Scientist: A glutamine on a helix faces this nanobody, beside a patch of strands. The target is a DUF4286 domain-containing protein from Bacteroidales.

Target sequence: MHLINTSFHAAKPIADAIIGDVRTILMPLMTGSSLFTDIVMAEILVEVDPDCKSFTLQGKADDLNKAMEWFQHEGQEFFNGLHRRYGQNVVYFTTPMRII

Starting nanobody: EVQLQASGGGLVQAGGSLRLSCAASGRTDLTFSMAWFRQAPGKEREFVTAISTISGSTSYTDSVKGRFTISRDNAKNTVYLEMNSLKPEDTAVYYCATAAGFGGPSGIPTARVQYWGQGTQVTVSS

Structure prediction before any mutation:
């Protein structure tokens, strides 16, 4: 079983809009794929940059390669949309992990 | 435990072309991206381009879009950077890198890089 983590680091003025888009667009797409379970979003409470908000989106996946391909194909339009709207004011990084 | 061997740098006139290559060896089973970064004199190392080892999806920093192309030979664990329409602003040491995840068009943060190559100098004269 794997845990797929996407970290987001966003300028504060746009962070709440991005959180809303993740909740209303990306999380339903992940659910509809049937590749992910236990999908959760969480705010990182420690601020290393006072001008930014950091948060994570996690989902459990049994098939690592299919989950990672999903983020790079079916999920890619969502992330392309973030870049078109916000440019460098949001960065994100997807990391696969094994549950131990 | 991954070794990266980059090559193909050199001196070229503005408007010219170069092709860089980077061969990865060792334990590459946790490498999900391969990327090129560059560092100009007096500047911080910056993201140039990346390719996913799973999907082949590519990303480019805006200043090189349309001029640079990253590709990967899966059988050889080698990535290539074809650099066309070179400008003096492209002068830098180019570094091959790996990461255990992937980012978007804003690039891979340097803190997320697993392994760095030694770099190869690219010099573009006017």
């Amino acid at each position: 079983m794997h845990l797929i983590n996407t970290s987001f680091h966003a300028a504060k003025p746009i962070a709440d809009a991005i959180i809303g888009d993740v909740r209303t667009i990306l999380m339903p797409l992940m659910t509809g794929s049937s590749l992910f379970t236990d999908i959760v979003m969480a705010e990182i409470l420690v601020e290393v940059d006072p001008d930014c908000k950091s948060f994570t989106l996690q989902g459990k996946a049994d098939d690592l390669n299919k989950a990672m391909e999903w983020f790079q194909h079916e999920g890619q339009e969502f992330f392309n949309g973030l870049h078109r709207r916000y440019g460098q004011n949001v960065v994100y990084f997807t990391t696969p992990m094994r549950i131990i | 435990e991954v070794q990266l061997q980059a090559s193909g740098g050199g001196l070229v006139q503005a408007g010219g072309s170069l092709r860089l290559s980077c061969a990865a060896s060792g334990r590459t089973d946790l490498t999900f991206s391969m990327a090129w970064f560059r560092q100009a004199p007096g500047k911080e190392r910056e993201f140039v381009t990346a390719i996913s080892t799973i999907s082949g999806s590519t990303s480019y920093t805006d200043s090189v879009k349309g001029r640079f192309t990253i590709s990967r030979d899966n059988a050889k664990n080698t990535v290539y950077l074809e650099m066309n329409s070179l400008k003096p602003e492209d002068t830098a040491v180019y570094y091959c890198a790996t990461a255990a995840g992937f980012g978007g068009p804003s690039g891979i943060p340097t803190a997320r890089v697993q392994y760095w190559g030694q770099g190869t100098q690219v010099t573009v004269s006017s």

Colleague: Every structure and binding outcome here is computed, and none is measured. Numbering is sequential, without an antibody scheme. That glutamine, target Gln72, hydrogen-bonds with Ser52 and Ser55 in the binder's CDR2 loop. In CDR3, Phe102 rests against target Met68, Phe71, Gln72 and Thr94, and pairs backbones with Thr94.

Scientist: Would you keep or drop Gly101 to Asp with Gly104 to Ala, both in CDR3?

Colleague: Drop them; predicted binding suffers greatly. Gly101 skims target Phe93, Thr94 and Pro96, and Gly104 skims Tyr92. The candidate has no reliable placement, perhaps because the loop needs glycine's flexibility.

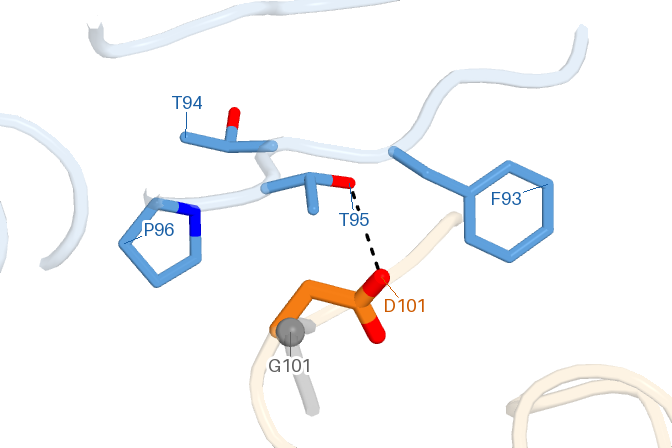
Gly101 to Asp, old side chain gray and new orange, with target Phe93, Thr94, Thr95 and Pro96 in blue. Throughout, dashed lines are the polar contacts of just the one model drawn; only those that persist from model to model count as bonds in the text.

Scientist: Following Gly101 to Thr and Phe102 to Tyr, how does binding compare with the parent, our best design so far?

Colleague: It is predicted to be far worse. The changes add a branched side chain beside the strands and a hydroxyl near target Met68 and Phe71. Either might disturb the fit, but the new pose is uncertain.

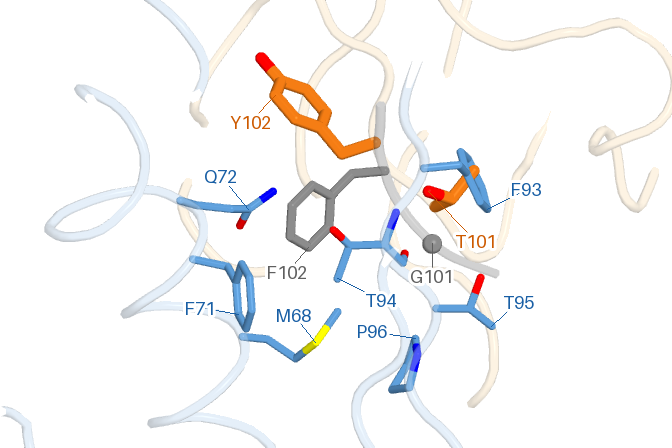
Gly101 to Thr and Phe102 to Tyr, overlaid on the parent's pose, near target Met68, Phe71 and Thr94.

Scientist: True or false: Leu30 to Tyr in CDR1, with Ser55 to Pro, boosts affinity.

Colleague: True, predicted affinity rises, and this becomes the parent. Proline gives up serine's hydrogen bond but lays its ring against target Glu69, Gln72 and His73. Binder Ile54 leaves Met68 and gains a backbone hydrogen bond to Gln72. Neither residue at position 30 makes steady contact, though that change may still contribute.

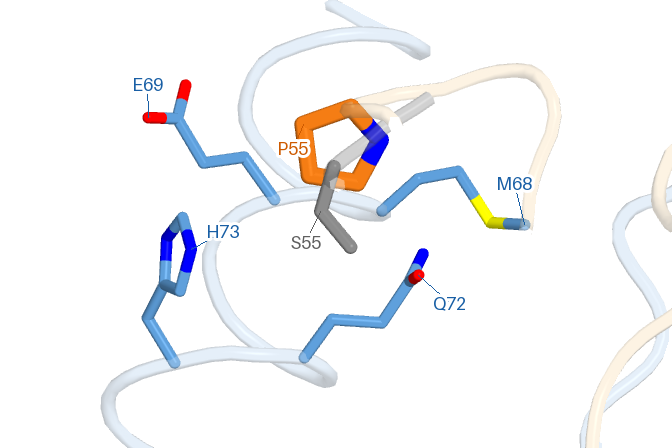
Ser55 to Pro, beside target Glu69, Gln72 and His73.

Scientist: With Ser57 to Phe in CDR2 and Gly103 to Leu in CDR3, does it bind less or more avidly?

Colleague: Far less avidly, as modelled. Ser57 touches target Gln72, while Gly103 grazes Tyr92 and Phe93. Bulky replacements may crowd these spots, but no dependable pose emerges.

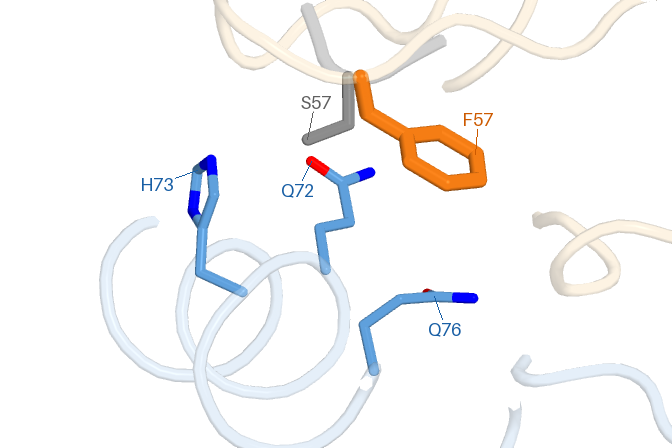
Ser57 to Phe, near target Gln72, His73 and Gln76.

Scientist: Does Phe102 to Tyr with Pro109 to Ser, in CDR3, make it stick better?

Colleague: No, predicted binding is worse. In the parent, Phe102 lies between helix and strand, and Pro109 meets target Val91. The candidate's placement is too uncertain to say what replaces those contacts.

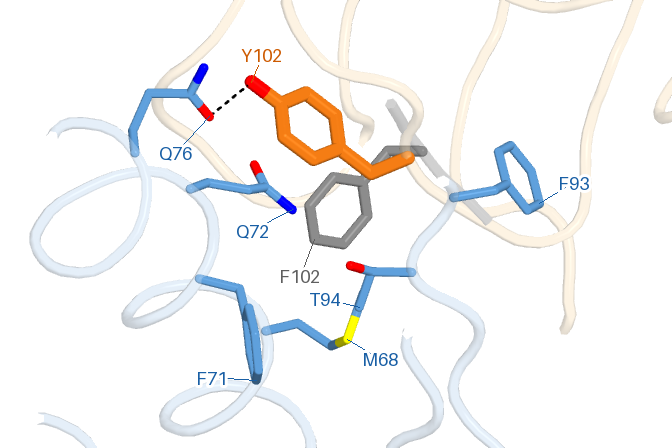
Phe102 to Tyr, near target Met68, Phe71 and Thr94.

Scientist: Would you keep Ser52 to Leu with Pro55 to Ser?

Colleague: Keep them as the new parent; predicted binding improves greatly. Leu52 trades a hydrogen bond for packing against target Gln72, while the restored Ser55 hydrogen-bonds with that glutamine and touches His73. Binder Tyr30 and Phe32 reach target Leu64, and Phe32's backbone bonds to Gln72. These gains seem to outweigh losing Ala99's contact with target Phe93 and Ser106's bond to target His83.

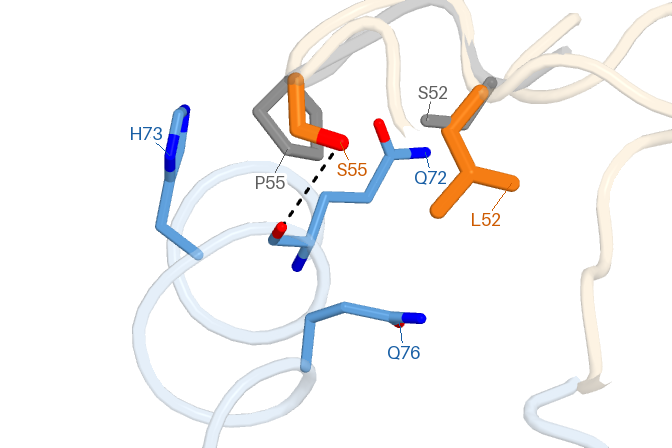
Ser52 to Leu and Pro55 to Ser, with the old binder overlaid on the new pose, near target Gln72 and His73.

Scientist: After Phe32 to Ser and Gly103 to Tyr, how does it compare?

Colleague: Computed binding is far worse, with no trustworthy pose. Serine removes a CDR1 ring that covers target Leu64, Met68 and Pro96, while tyrosine adds bulk beside Tyr92 and Phe93. Either could be responsible.

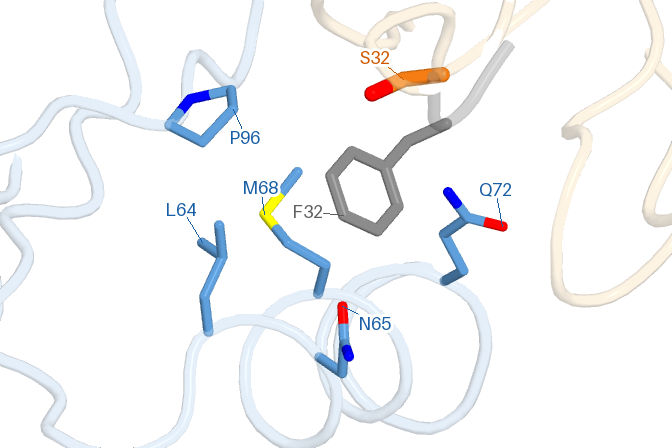
Phe32 to Ser, near target Leu64, Met68 and Pro96.

Scientist: True or false: Phe102 to Arg with Pro105 to Asn, in CDR3, raises affinity.

Colleague: False; predicted affinity falls sharply. Arginine brings charge to phenylalanine's largely nonpolar site, and asparagine replaces a ring resting on target His83. Both could cost packing, though the candidate's position is unresolved.

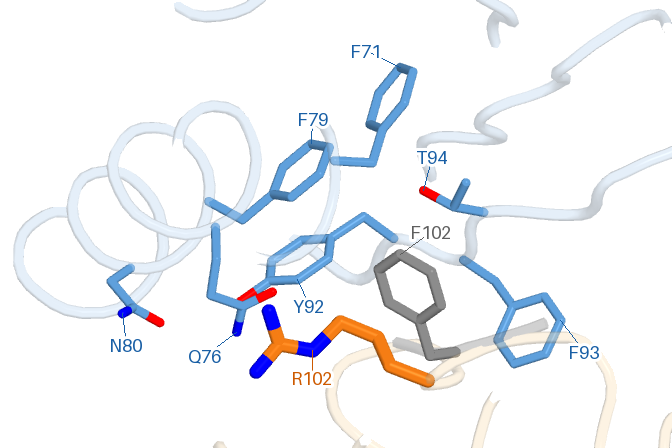
Phe102 to Arg, overlaid on the parent's pose, near target Phe71, Phe79 and Tyr92.

Scientist: Is binding less or more avid with Phe102 to Tyr and nearby Ser106 to Asn?

Colleague: Far less avid, by prediction. Tyrosine retains phenylalanine's contacts and adds hydrogen bonds to the backbone of target Phe71 and Gln72. Asn106 stays against target Val91 and bonds to Gln88. The contacts don't explain the loss; burying polar groups may cost more than the bonds repay.

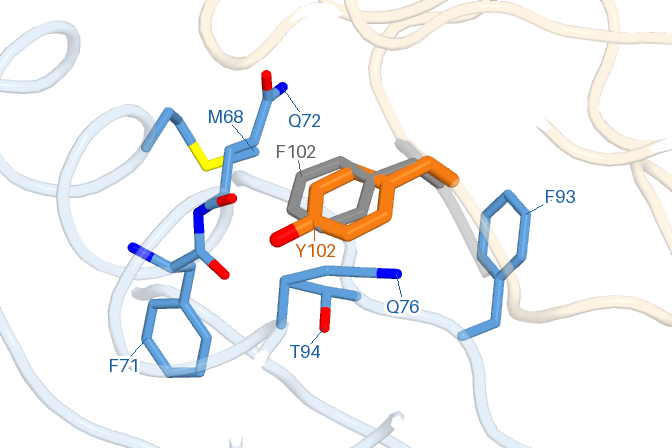
Phe102 to Tyr, beside target Phe71, Gln72 and Thr94.

Scientist: Does Gly101 to Leu with Phe102 to Ile improve binding?

Colleague: No, modelled binding worsens. Leu101 reaches target Thr95 and binder Gly104 pairs backbones with Tyr92, but Ile102 misses Phe71. Binder Ile54 also leaves target Met68, and Ile108 and Arg112 leave Phe93. The lost packing may outweigh the gains.

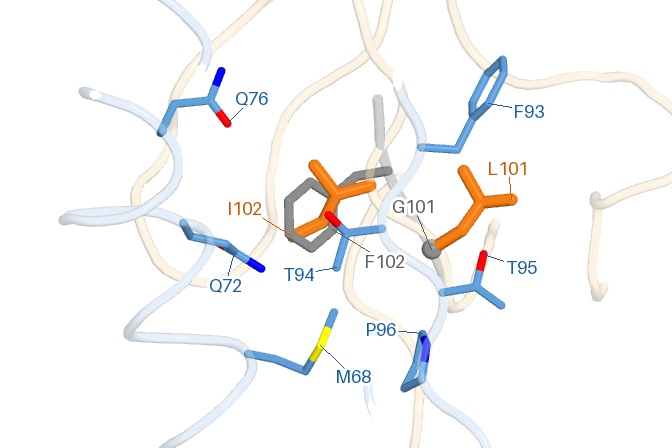
Gly101 to Leu and Phe102 to Ile, near target Met68, Gln72 and Thr95.

Scientist: Keep or drop Ser57 to Gln with Pro105 to Leu?

Colleague: Keep them; predicted binding improves, making this the parent. Ser57 has no steady contact by now, whereas the longer glutamine lies against target Gln76 and hydrogen-bonds to Asn80. Leu105 retains proline's contact with His83 and adds Asn80. Together they appear to grip more of the helix.

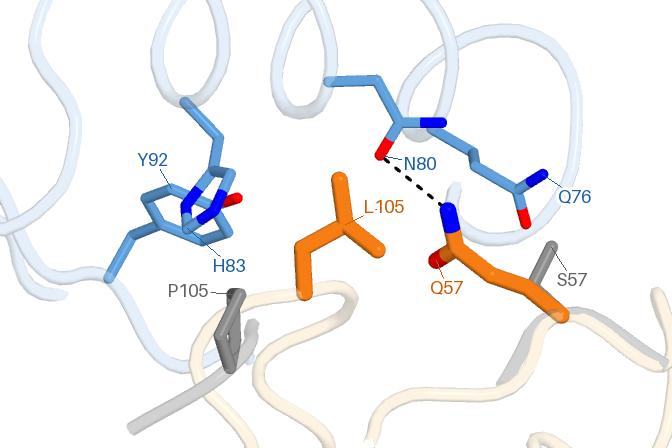
Ser57 to Gln and Pro105 to Leu, beside target Gln76, Asn80 and His83.

Scientist: How does it compare after Asp29 to Tyr in CDR1 and Arg112 to Lys in CDR3?

Colleague: It is expected to bind far worse. Tyr29 loses aspartate's faint touch on target Asn65, while lysine, like arginine, leans on Phe93. Such small differences leave the drop unexplained.

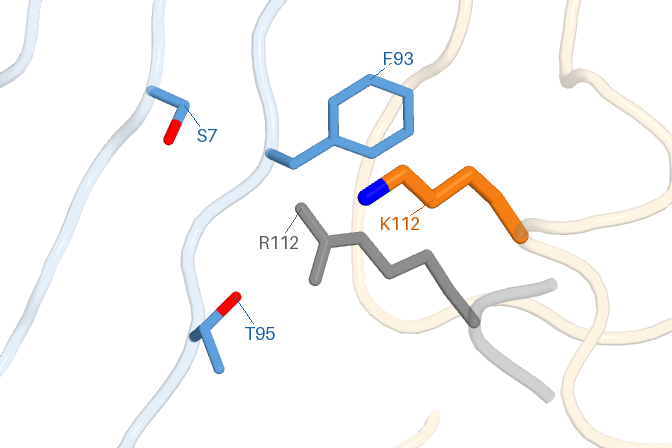
Arg112 to Lys, near target Ser7, Phe93 and Thr95.

Scientist: True or false: Gln57 to Tyr, with Thr110 to Pro in CDR3, boosts affinity.

Colleague: False; computed affinity goes down. Tyrosine still meets target Gln76 and bonds to Asn80, but binder Leu105 loses Asn80, perhaps displaced by the ring. Position 110 makes no steady contact either way, and Arg112 gains a hydrogen bond to target Thr95.

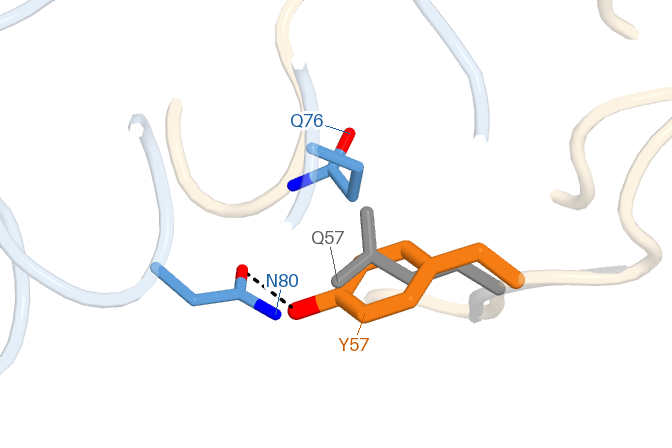
Gln57 to Tyr, beside target Gln76 and Asn80.

Scientist: With Gly103 to Asn and Pro109 to Ile, does it bind less or more avidly?

Colleague: Much less avidly, in the prediction. Asn103 presses on target Phe79 and Tyr92 where glycine only brushes the strand, but Ile109 loses proline's contact with Phe93. Glycine and proline may both help shape this loop.

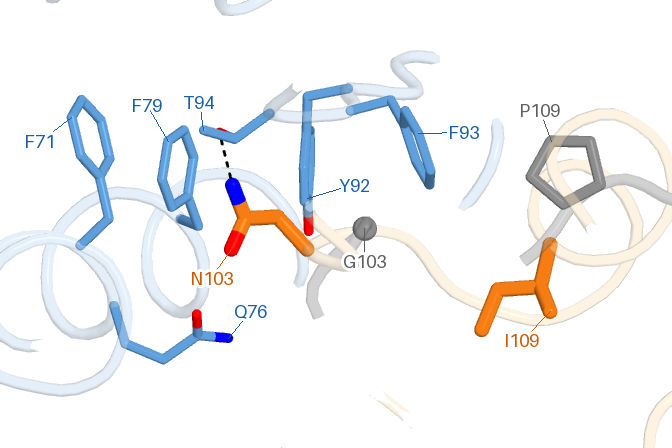
Gly103 to Asn and Pro109 to Ile, with target Phe79, Tyr92 and Phe93.

Scientist: Does Leu105 to Ser with Ile108 to Tyr, in CDR3, make it stick better?

Colleague: No, predicted binding weakens. The shorter serine hydrogen-bonds to target His83 but no longer reaches Asn80. Tyr108 stays on target Phe93, while binder Pro109 comes off it. The new bond apparently cannot replace that packing.

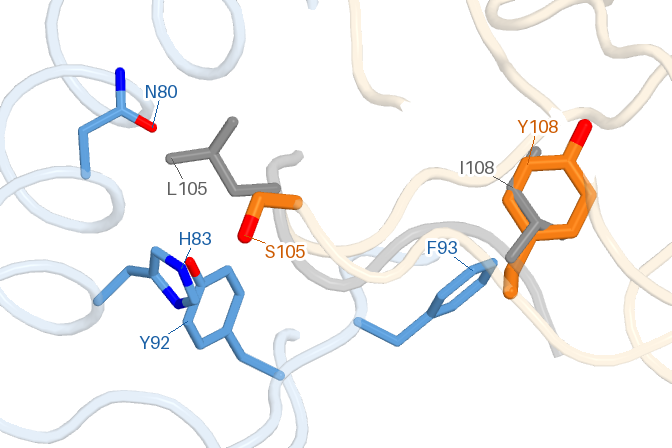
Leu105 to Ser and Ile108 to Tyr, near target Asn80, His83 and Phe93.

Scientist: Would you keep Gln57 to Tyr with Arg112 to Phe?

Colleague: Drop them; modelled binding suffers badly. Tyr57 again contacts target Gln76 and Asn80 while Leu105 loses Asn80. Phe112 preserves contact with target Phe93, so arginine may offer something beyond packing, perhaps through its guanidinium group.

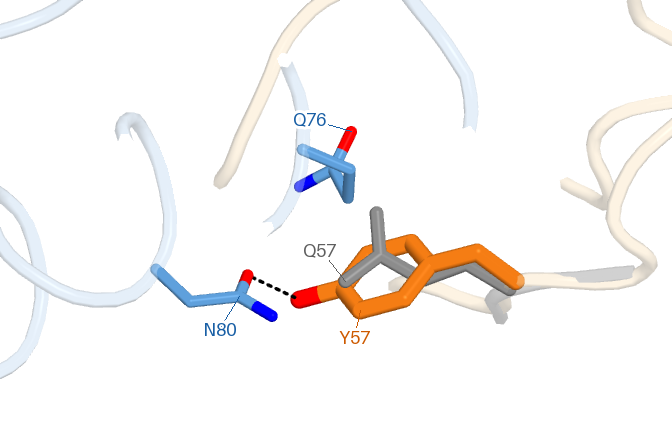
Gln57 to Tyr, with target Gln76 and Asn80.

Scientist: Following Leu52 to Ile and Phe102 to Tyr, how does it compare?

Colleague: Predicted binding is far worse, and the pose is unreliable. Isoleucine moves a branch in the side chain lying on target Gln72, and tyrosine again adds a hydroxyl near Phe71. The hydroxyl is a recurring suspect, though never tested alone.

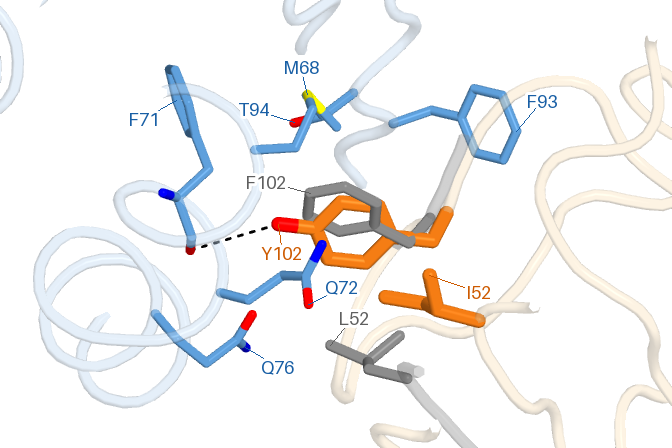
Leu52 to Ile and Phe102 to Tyr, near target Met68, Phe71 and Gln72.

Scientist: True or false: Gln57 to Ser with Phe102 to Ile raises affinity.

Colleague: False; expected affinity falls. Serine gives up target Gln76 and Asn80 and merely grazes Gln72. Ile102 retains phenylalanine's partners this time, including Phe71, but may fill the space less well.

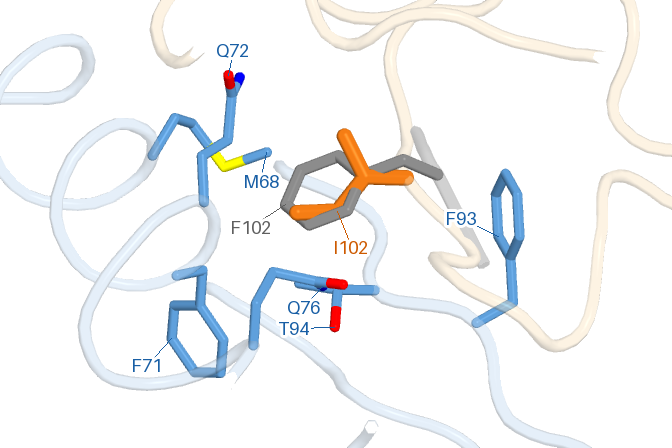
Phe102 to Ile, near target Met68, Phe71 and Thr94.

Scientist: Is binding less or more avid with Gln57 to His and Pro109 to Phe?

Colleague: Far less avid, as computed. Histidine touches target Gln76 but lacks the Asn80 bond, and Phe109 leaves Phe93, just brushing Val91. Binder Leu105 and Ile108 also lose Asn80 and Phe93 respectively, suggesting a looser fit on both helix and strand.

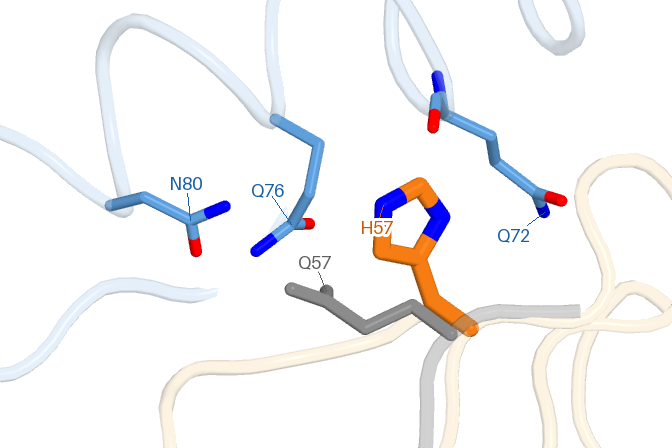
Gln57 to His, near target Gln72, Gln76 and Asn80.

Scientist: Which design is best overall?

Colleague: The one carrying Leu30 to Tyr, Ser52 to Leu, Ser57 to Gln and Pro105 to Leu, with Ser55 restored. It is predicted to bind far better than the start, through a confidently modelled interface.

Final sequence: EVQLQASGGGLVQAGGSLRLSCAASGRTDYTFSMAWFRQAPGKEREFVTAILTISGQTSYTDSVKGRFTISRDNAKNTVYLEMNSLKPEDTAVYYCATAAGFGGLSGIPTARVQYWGQGTQVTVSS

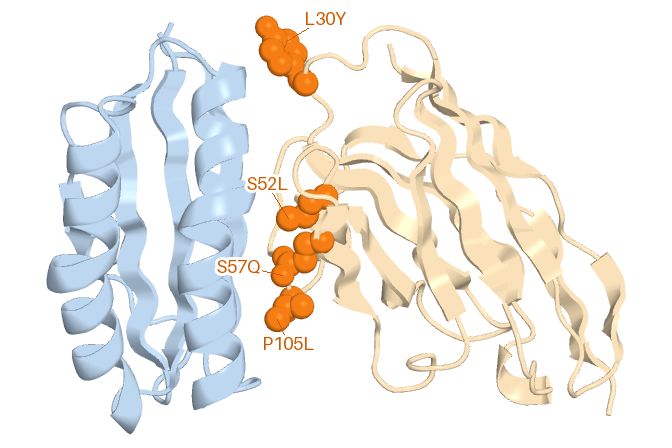
The final complex, target pale blue and binder pale orange, with side chains that differ from the start as orange spheres.

Scientist: So what does this target want from a binder?

Colleague: The predictions favor surrounding target Gln72 with packing from Leu52 and hydrogen bonds from Ser55 and the backbones of Phe32 and Ile54. They favor aromatic rings on the nonpolar patch: Phe102 against target Met68 and Phe71, its backbone paired with Thr94, and Tyr30 and Phe32 against Leu64. Further along the helix, a long polar Gln57 and a nonpolar Leu105 share target Asn80, while Ile108, Pro109 and Arg112 cover target Phe93.

They disfavor replacing Phe102 or the CDR3 glycines at 101, 103 and 104, putting rings at position 57, and swapping Pro109 or Arg112. Extra hydrogen bonds do not ensure better predicted binding. Because the changes come in pairs, each single-position preference remains an inference.